Interviewer: The target is a STAS domain-containing protein: MSLDGAVTTSRDAGAVTDGQVGGRLPDRTAVARYEAHGTGVVVAHGSYDMQTVAPLATALGTAAEKYRKVVLDVSGVTFADSSFLNLLILTHRTTDLRLAGPTPQVKRILEITGVDTVLEVRETVEDAAAC

The starting binder is a nanobody, numbered sequentially along its chain: QVQLQESGGGLVQAGGSLRLSCAASGYTFGIAAIAWYRQAPGKEREFVAAIYRDGDTDYADSVKGRFTISRDNAKNTVYLQMNSLKPEDTAVYYCAALRVLDGRFYNYWGQGTQVTVSS

Modelled complex:
């Protein structure tokens, strides 16, 4: 992983059997994880930039080590920049990363940058996991 | 490597208009989108409007019909025409550029310009 060394405090939910709800945490940049049908699911919430991306990077890295397929639920993502996009591409190099539920603005960014031609993007976690 | 300079902010009465400018200088190859964001005190930064390299545009629901984003390629400048301004439009407005180069993504931000809408 060649990400810059930006580090932020994050809540670590532990392995996929932790008591995380399948929804988002109330934190501004909270990250939650769970498992569905041998697929790791990471739930992102809030805004992501150079200052805030580290907890998500840790969660995706952990999931990528354990699962060959990982779905990132981005339905709670309100702001994402190049740091977010670069993290997606980097993660995809190590696992089959799929995206679920982008807002219209995020979806447009995925389209104009071509990320949607590299990663599967679906409306729901279930669809992203099945494809 | 890309520098963005906002201008045009200020104080205006509700119902009034302002035009923000975002002038880009430096190496502009690979810019896929230029967008305006805003941040009010105590709130998260929120998307306002974007213009993409293919000329398509997008707007937050809260500004549709009142704000128009446009581009003058000869001047490397993007404009945000803000009409029918409301007190809730009060914020620091930021211009941002998204570059795609060699499969990597880069963001550049201006310093922001204050817009204050008085009732």
């Amino acid at each position: 992983m060649s990400l810059d060394g930006a580090v932020t405090t994050s809540r670590d939910a532990g392995a996929v059997t932790d008591g995380q709800v399948g929804g988002r945490l109330p934190d501004r940049t909270a990250v939650a994880r769970y498992e569905a049908h041998g697929t790791g699911v990471v739930v992102a919430h809030g805004s992501y930039d150079m200052q805030t991306v580290a907890p998500l990077a840790t969660a995706l890295g952990t999931a990528a080590e354990k699962y060959r397929k990982v779905v990132l639920d981005v339905s709670g993502v309100t702001f994402a920049d190049s740091s977010f996009l670069n993290l997606l591409i980097l993660t995809h190099r190590t696992t089959d990363l799929r995206l679920a539920g982008p807002t219209p603005q995020v979806k447009r960014i995925l389209e104009i940058t071509g990320v949607d031609t590299v990663l599967e993007v679906r409306e729901t976690v279930e669809d992203a996991a099945a494809c | 490597q890309v520098q963005l300079q906002e201008s045009g902010g200020g104080l205006v009465q509700a119902g009034g208009s302002l035009r923000l400018s975002c002038a880009a200088s430096g190496y502009t190859f690979g810019i896929a989108a230029i967008a305006w964001y805003r941040q009010a005190p105590g709130k998260e930064r929120e998307f306002v409007a974007a213009i993409y390299r293919d000329g398509d545009t997008d707007y937050a629901d809260s500004v549709k019909g009142r704000f128009t984003i446009s581009r003058d390629n000869a001047k490397n400048t993007v404009y945000l025409q803000m009409n029918s301004l409301k007190p809730e439009d009060t914020a620091v407005y930021y211009c941002a550029a998204l570059r795609v180069l060699d499969g990597r993504f880069y963001n550049y931000w201006g310093q922001g310009t204050q817009v204050t809408v008085s009732s």

Designer: Every structure and effect on binding here is computed rather than measured.

Interviewer: The first mutant changes binder arginine 53 to methionine. In CDR2, Arg53 rests against target Ile112 and hydrogen-bonds to its backbone. Is predicted binding stronger or weaker?

Designer: Weaker, so the parent sequence stays. No reliable pose emerges. Methionine's side chain cannot make that hydrogen bond, which may matter.

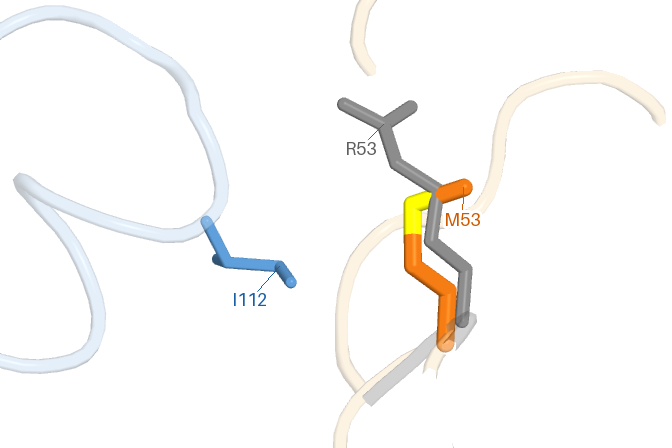
Arginine 53 to methionine, with the old side chain gray, the new one orange and target Ile112 blue. Throughout, dashed lines are the polar contacts of just the one model drawn; some don't hold up in repeat predictions, and the text doesn't count them.

Interviewer: Say we change tyrosine 52 to asparagine, removing a CDR2 ring that lies against target Arg108 and Ile112. Gain, loss or no real change?

Designer: A predicted loss, with no dependable pose. Asparagine probably cannot replace the ring's broad contact.

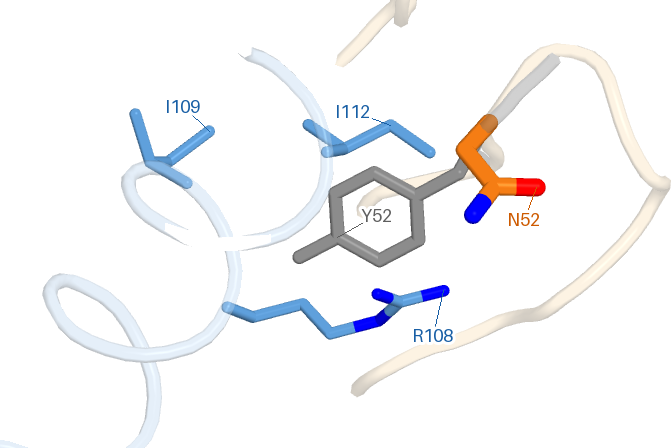
Tyrosine 52 to asparagine, overlaid on the earlier pose, with target Arg108, Ile109 and Ile112.

Interviewer: What about tyrosine 52 to leucine plus arginine 104 to asparagine, at a CDR3 position that grazes target Asn86? A help, a hindrance or neither?

Designer: A hindrance in the model. The pose is uncertain, so contacts cannot tell us which mutation is responsible.

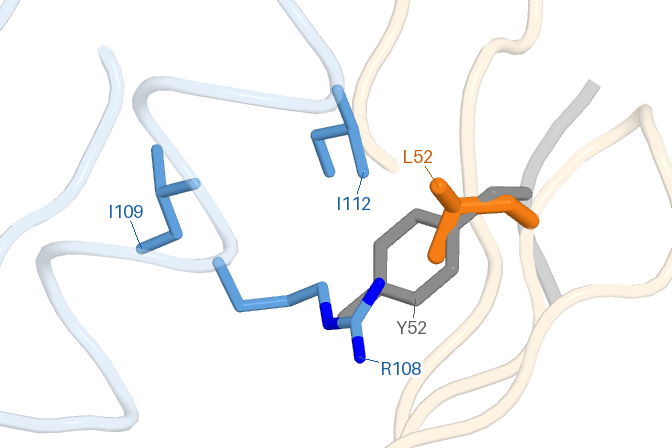
Tyrosine 52 to leucine, beside target Arg108, Ile109 and Ile112.

Interviewer: Take phenylalanine 105 to leucine and tyrosine 106 to glutamine, in CDR3. Phe105 contacts target Ser82, Leu85, Asn86, Ile89, Thr113 and Val115, while Tyr106 only brushes Ser82. Tighter, looser or the same?

Designer: Much looser, by prediction, with no reliable pose. I suspect the lost ring at 105, given its reach across the target's helices, but the pair doesn't separate the effects.

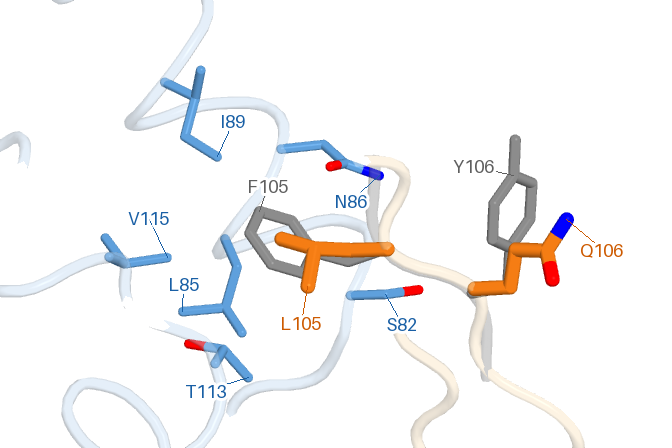
Phenylalanine 105 to leucine and tyrosine 106 to glutamine, near target Ser82, Leu85, Asn86 and Thr113.

Interviewer: Binder Asn107, in CDR3, touches target Asp81 and hydrogen-bonds to Ser82 through both backbone and side chain. Is asparagine 107 to isoleucine stronger or weaker?

Designer: Far weaker in the prediction, and the binder cannot be placed confidently. A branched, nonpolar side chain likely suits this polar spot poorly.

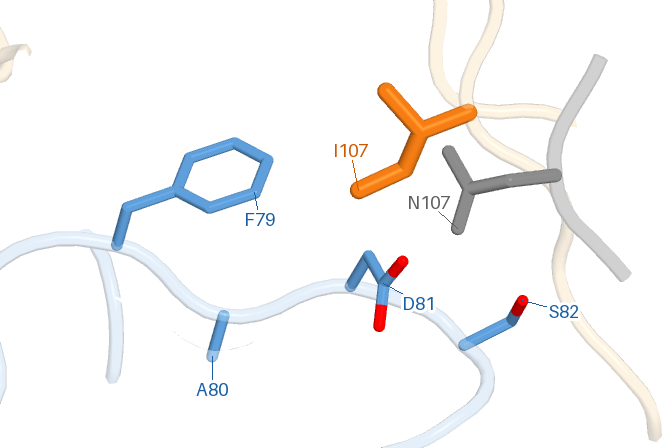
Asparagine 107 to isoleucine, beside target Phe79, Asp81 and Ser82.

Interviewer: Say we combine tyrosine 52 to lysine with aspartate 58 to tryptophan. Asp58, also in CDR2, skims target Pro104, Gln105 and Arg108. Gain or loss?

Designer: A predicted gain, and this becomes the parent sequence. The pose shifts: Trp58 lies against target Ile112, which Lys52 just grazes. Binder Ala32 and Arg53 let go of Ile112, while framework Phe47 gains contact with target Arg108 and Ile112 and a backbone hydrogen bond to Gln105. The new seating may explain the gain, though neither mutation can take sole credit.

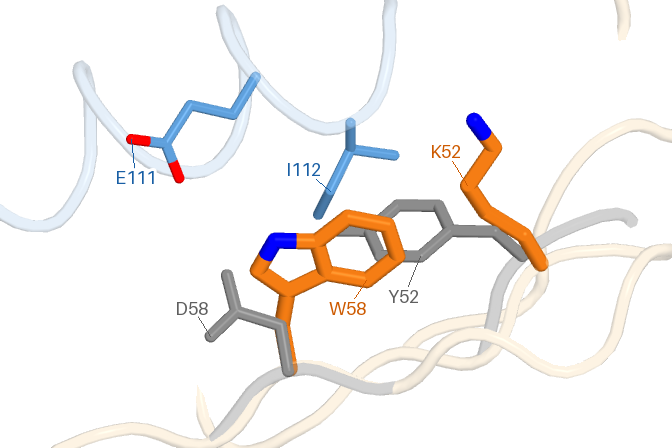
Tyrosine 52 to lysine and aspartate 58 to tryptophan, with the old binder overlaid on the new pose, near target Glu111 and Ile112.

Interviewer: What is your verdict on phenylalanine 105 to alanine with asparagine 107 to aspartate? Phe105 still spans the target's helices, and Asn107 hydrogen-bonds to target Ser82. Help or hindrance?

Designer: A large predicted hindrance, without a trustworthy pose. Removing the ring and placing a negative charge near target Asp81 could both contribute.

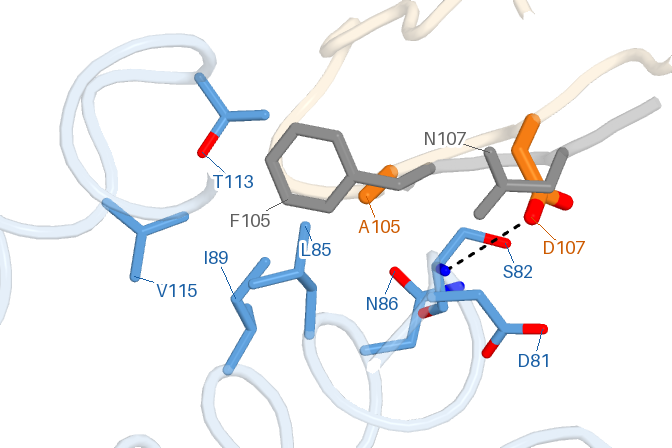
Phenylalanine 105 to alanine and asparagine 107 to aspartate, near target Asp81, Ser82, Leu85 and Thr113.

Interviewer: And asparagine 107 to histidine alone, at that same contact with target Ser82? Tighter, looser or the same?

Designer: Tighter, as modelled, so it joins the parent sequence. His107 lies against target Asp81 and Ser82. The side-chain-to-side-chain hydrogen bond with Ser82 goes, but those involving either backbone remain. Its ring plausibly adds contact while staying polar enough for the site.

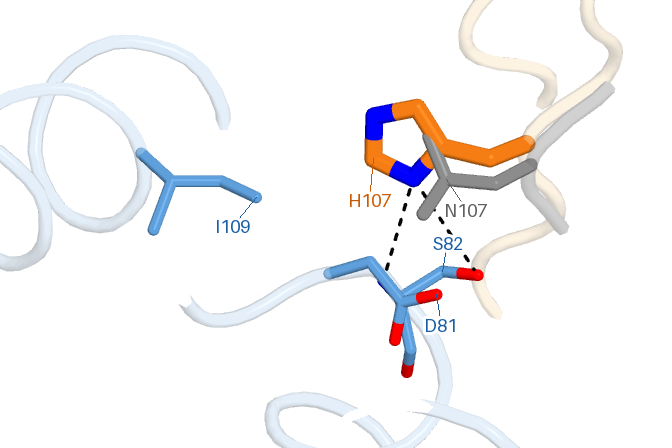
Asparagine 107 to histidine, beside target Asp81, Ser82 and Ile109.

Interviewer: Binder Leu98, in CDR3, now only lightly touches target Ile112 and Thr113. Is leucine 98 to aspartate stronger or weaker?

Designer: Predicted to be far weaker, with no convincing pose. Even with so little direct contact, a charge beside this largely nonpolar surface may be costly, because it must shed water without gaining a partner.

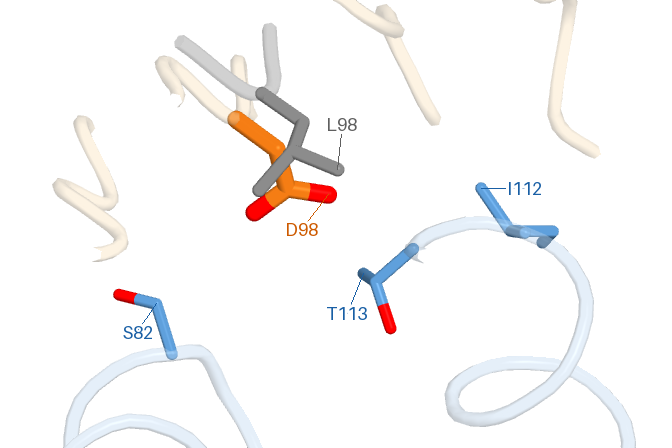
Leucine 98 to aspartate, near target Ser82, Ile112 and Thr113.

Interviewer: Say we introduce tryptophan 58 to aspartate and arginine 104 to glutamate. The old residues rest on target Ile112 and Asn86, respectively. Gain or loss?

Designer: A computed loss. Asp58 forms a salt bridge with target Arg108, but binder Asp61 loses its own. Glu104 hardly reaches target Asn86, and binder Phe47 leaves Ile112. The lost contacts may outweigh the new ones, but I cannot blame either mutation alone.

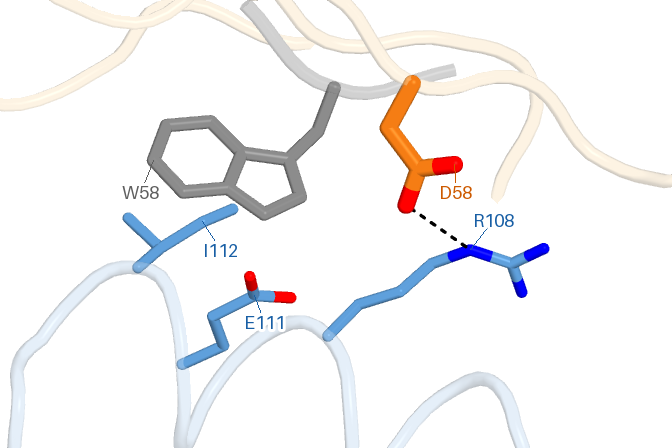
Tryptophan 58 to aspartate, near target Arg108, Glu111 and Ile112.

Interviewer: Would histidine 107 to glutamine help or hinder, replacing the ring against target Asp81 and Ser82?

Designer: Hinder, the prediction says. Gln107 touches both and still bonds to Ser82's backbone, but the hydrogen bond from its own backbone disappears. The flexible side chain may hold the loop less well.

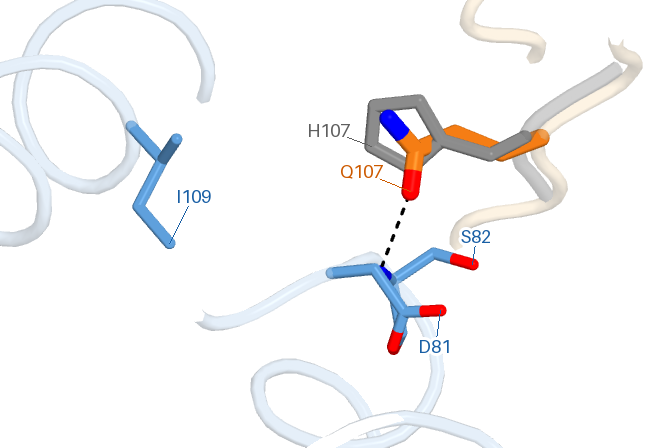
Histidine 107 to glutamine, beside target Asp81, Ser82 and Ile109.

Interviewer: Give me a verdict on tyrosine 59 to leucine with phenylalanine 105 to histidine. In CDR2, Tyr59's backbone bonds to target Arg108, while Phe105 covers the patch around target Leu85. Tighter or looser?

Designer: Much looser in the model. Leu59 has no consistent contact. His105 makes backbone hydrogen bonds to target Ser82 and Asn86 but no longer nestles against Asn86 or Val115. A polar ring probably fits poorly here, although Leu59 may share the blame.

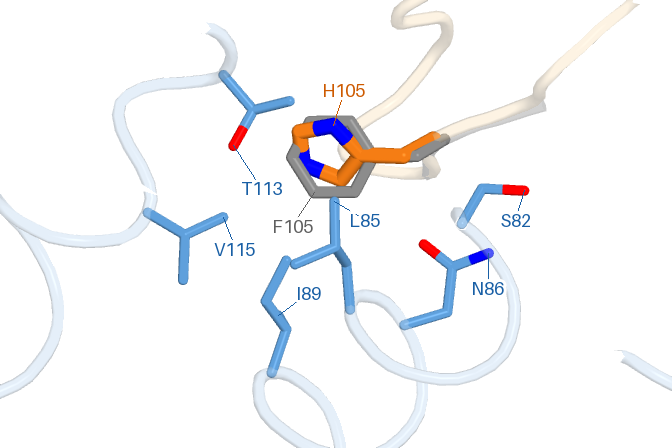
Phenylalanine 105 to histidine, among target Ser82, Leu85, Asn86, Thr113 and Val115.

Interviewer: Binder Arg104 leans on target Asn86. Is arginine 104 to valine stronger or weaker?

Designer: Neither: predicted binding is about on par, and the parent sequence stays. Val104 merely brushes Asn86, and hydrogen bonds from binder Glu44 to target Thr78 and binder Tyr59 to target Arg108 drop out. Apparently the arginine is dispensable.

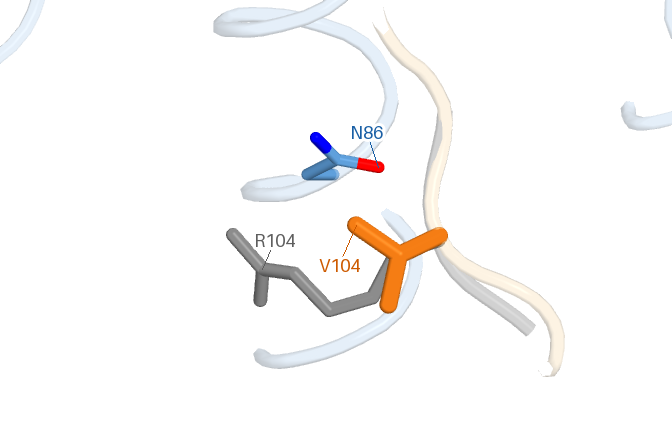
Arginine 104 to valine, beside target Asn86.

Interviewer: Say we change phenylalanine 105 to alanine by itself. That ring touches target Ser82, Leu85, Asn86, Thr113 and Val115. Gain, loss or no real change?

Designer: A large predicted loss. Ala105 keeps the backbone hydrogen bond to Asn86 but rests only on Ser82 and Leu85. Binder Tyr59 and Asp61 also lose their bonds to target Arg108. This isolates position 105 and suggests that its bulk anchors the interface.

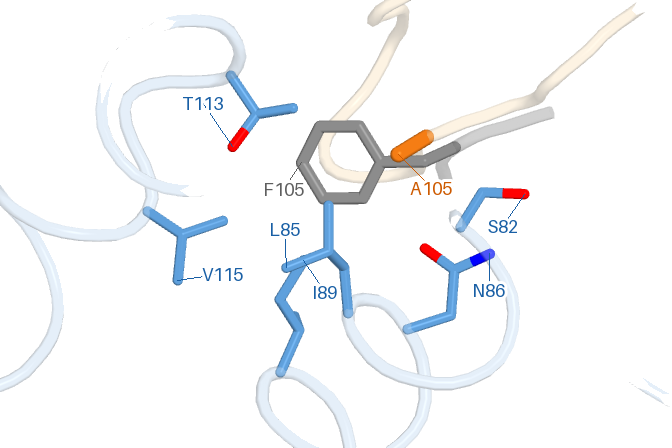
Phenylalanine 105 to alanine, among target Ser82, Leu85, Asn86, Thr113 and Val115.

Interviewer: How about leucine 98 to histidine with phenylalanine 105 to isoleucine? Leu98 skims target Ile112 and Thr113, next to the patch Phe105 covers. Help or hindrance?

Designer: A major hindrance, as computed. His98 meets target Ile109 and Ile112. Ile105 reaches target Ile89 but loses close packing with Asn86 and Val115, and binder His107 loses its backbone bond to target Ser82. Nonpolar character may not replace a flat ring, though His98 could also hurt.

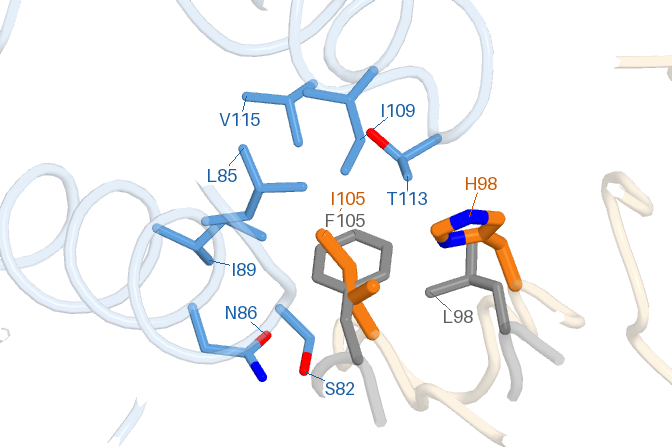
Phenylalanine 105 to isoleucine and leucine 98 to histidine, near target Leu85, Ile89, Ile109 and Thr113.

Interviewer: Take alanine 32 to leucine with tryptophan 58 to aspartate. Ala32, in CDR1, has no regular contact, and Trp58 lies on target Ile112. Tighter, looser or the same?

Designer: Tighter, by prediction, and both are kept. Leu32 reaches target Thr113, and Asp58 forms a salt bridge with target Arg108 as binder Asp61 loses one. Binder Ala33 and Leu98 settle against target Ile112, and binder Tyr37 bonds to target Gln105, replacing contacts from binder Phe47. Since Asp58 fares worse when paired with Glu104, its companion mutation seems to matter, and Leu32 may supply useful nonpolar contact.

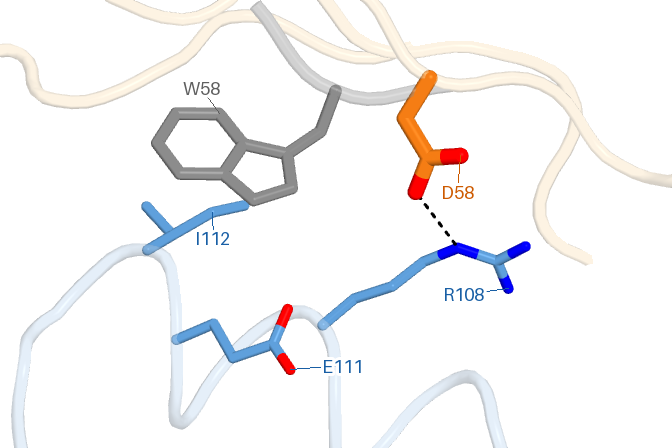
Tryptophan 58 to aspartate, beside target Arg108, Glu111 and Ile112.

Interviewer: Which design is best overall?

Designer: That mutant: QVQLQESGGGLVQAGGSLRLSCAASGYTFGILAIAWYRQAPGKEREFVAAIKRDGDTDYADSVKGRFTISRDNAKNTVYLQMNSLKPEDTAVYYCAALRVLDGRFYHYWGQGTQVTVSS

It carries alanine 32 to leucine, tyrosine 52 to lysine and asparagine 107 to histidine, with position 58 back to its original aspartate. Its modelled interface is confident, and its predicted binding is far better than the starting design's.

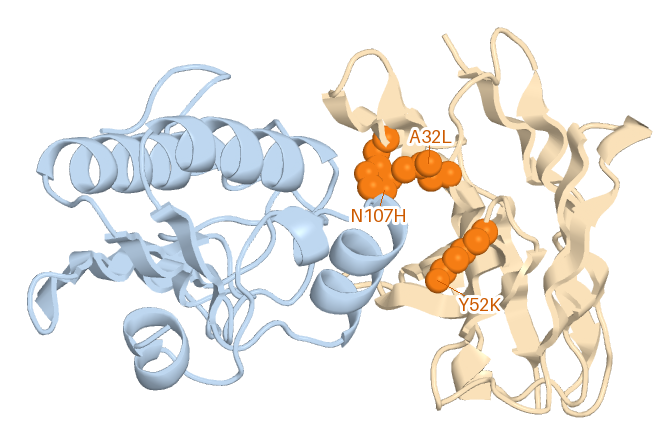
The whole final complex, with the target pale blue, the binder pale orange and side chains that differ from the start as orange spheres.

Interviewer: So what does this target want from a binder?

Designer: The predictions favor a nonpolar aromatic ring at binder position 105, across target Ser82, Leu85, Thr113 and Val115. At 107 they favor a hydrogen-bonding side chain beside target Asp81 and Ser82, with histidine the best tried. Around target Ile112 and Thr113 they favor mostly nonpolar contact, supplied by binder Leu32, Ala33 and Leu98, alongside the long side chain of Lys52.

The best model also pairs binder Asp58 with target Arg108 and binder Arg45 with target Asp49. Framework Tyr37, Arg45 and Trp109 surround target Phe79, though no mutant tests them. Binder position 104 tolerates valine. The predictions argue against aspartate at 98, isoleucine or glutamine at 107, and giving up Phe105, since every mutant lacking it fares far worse.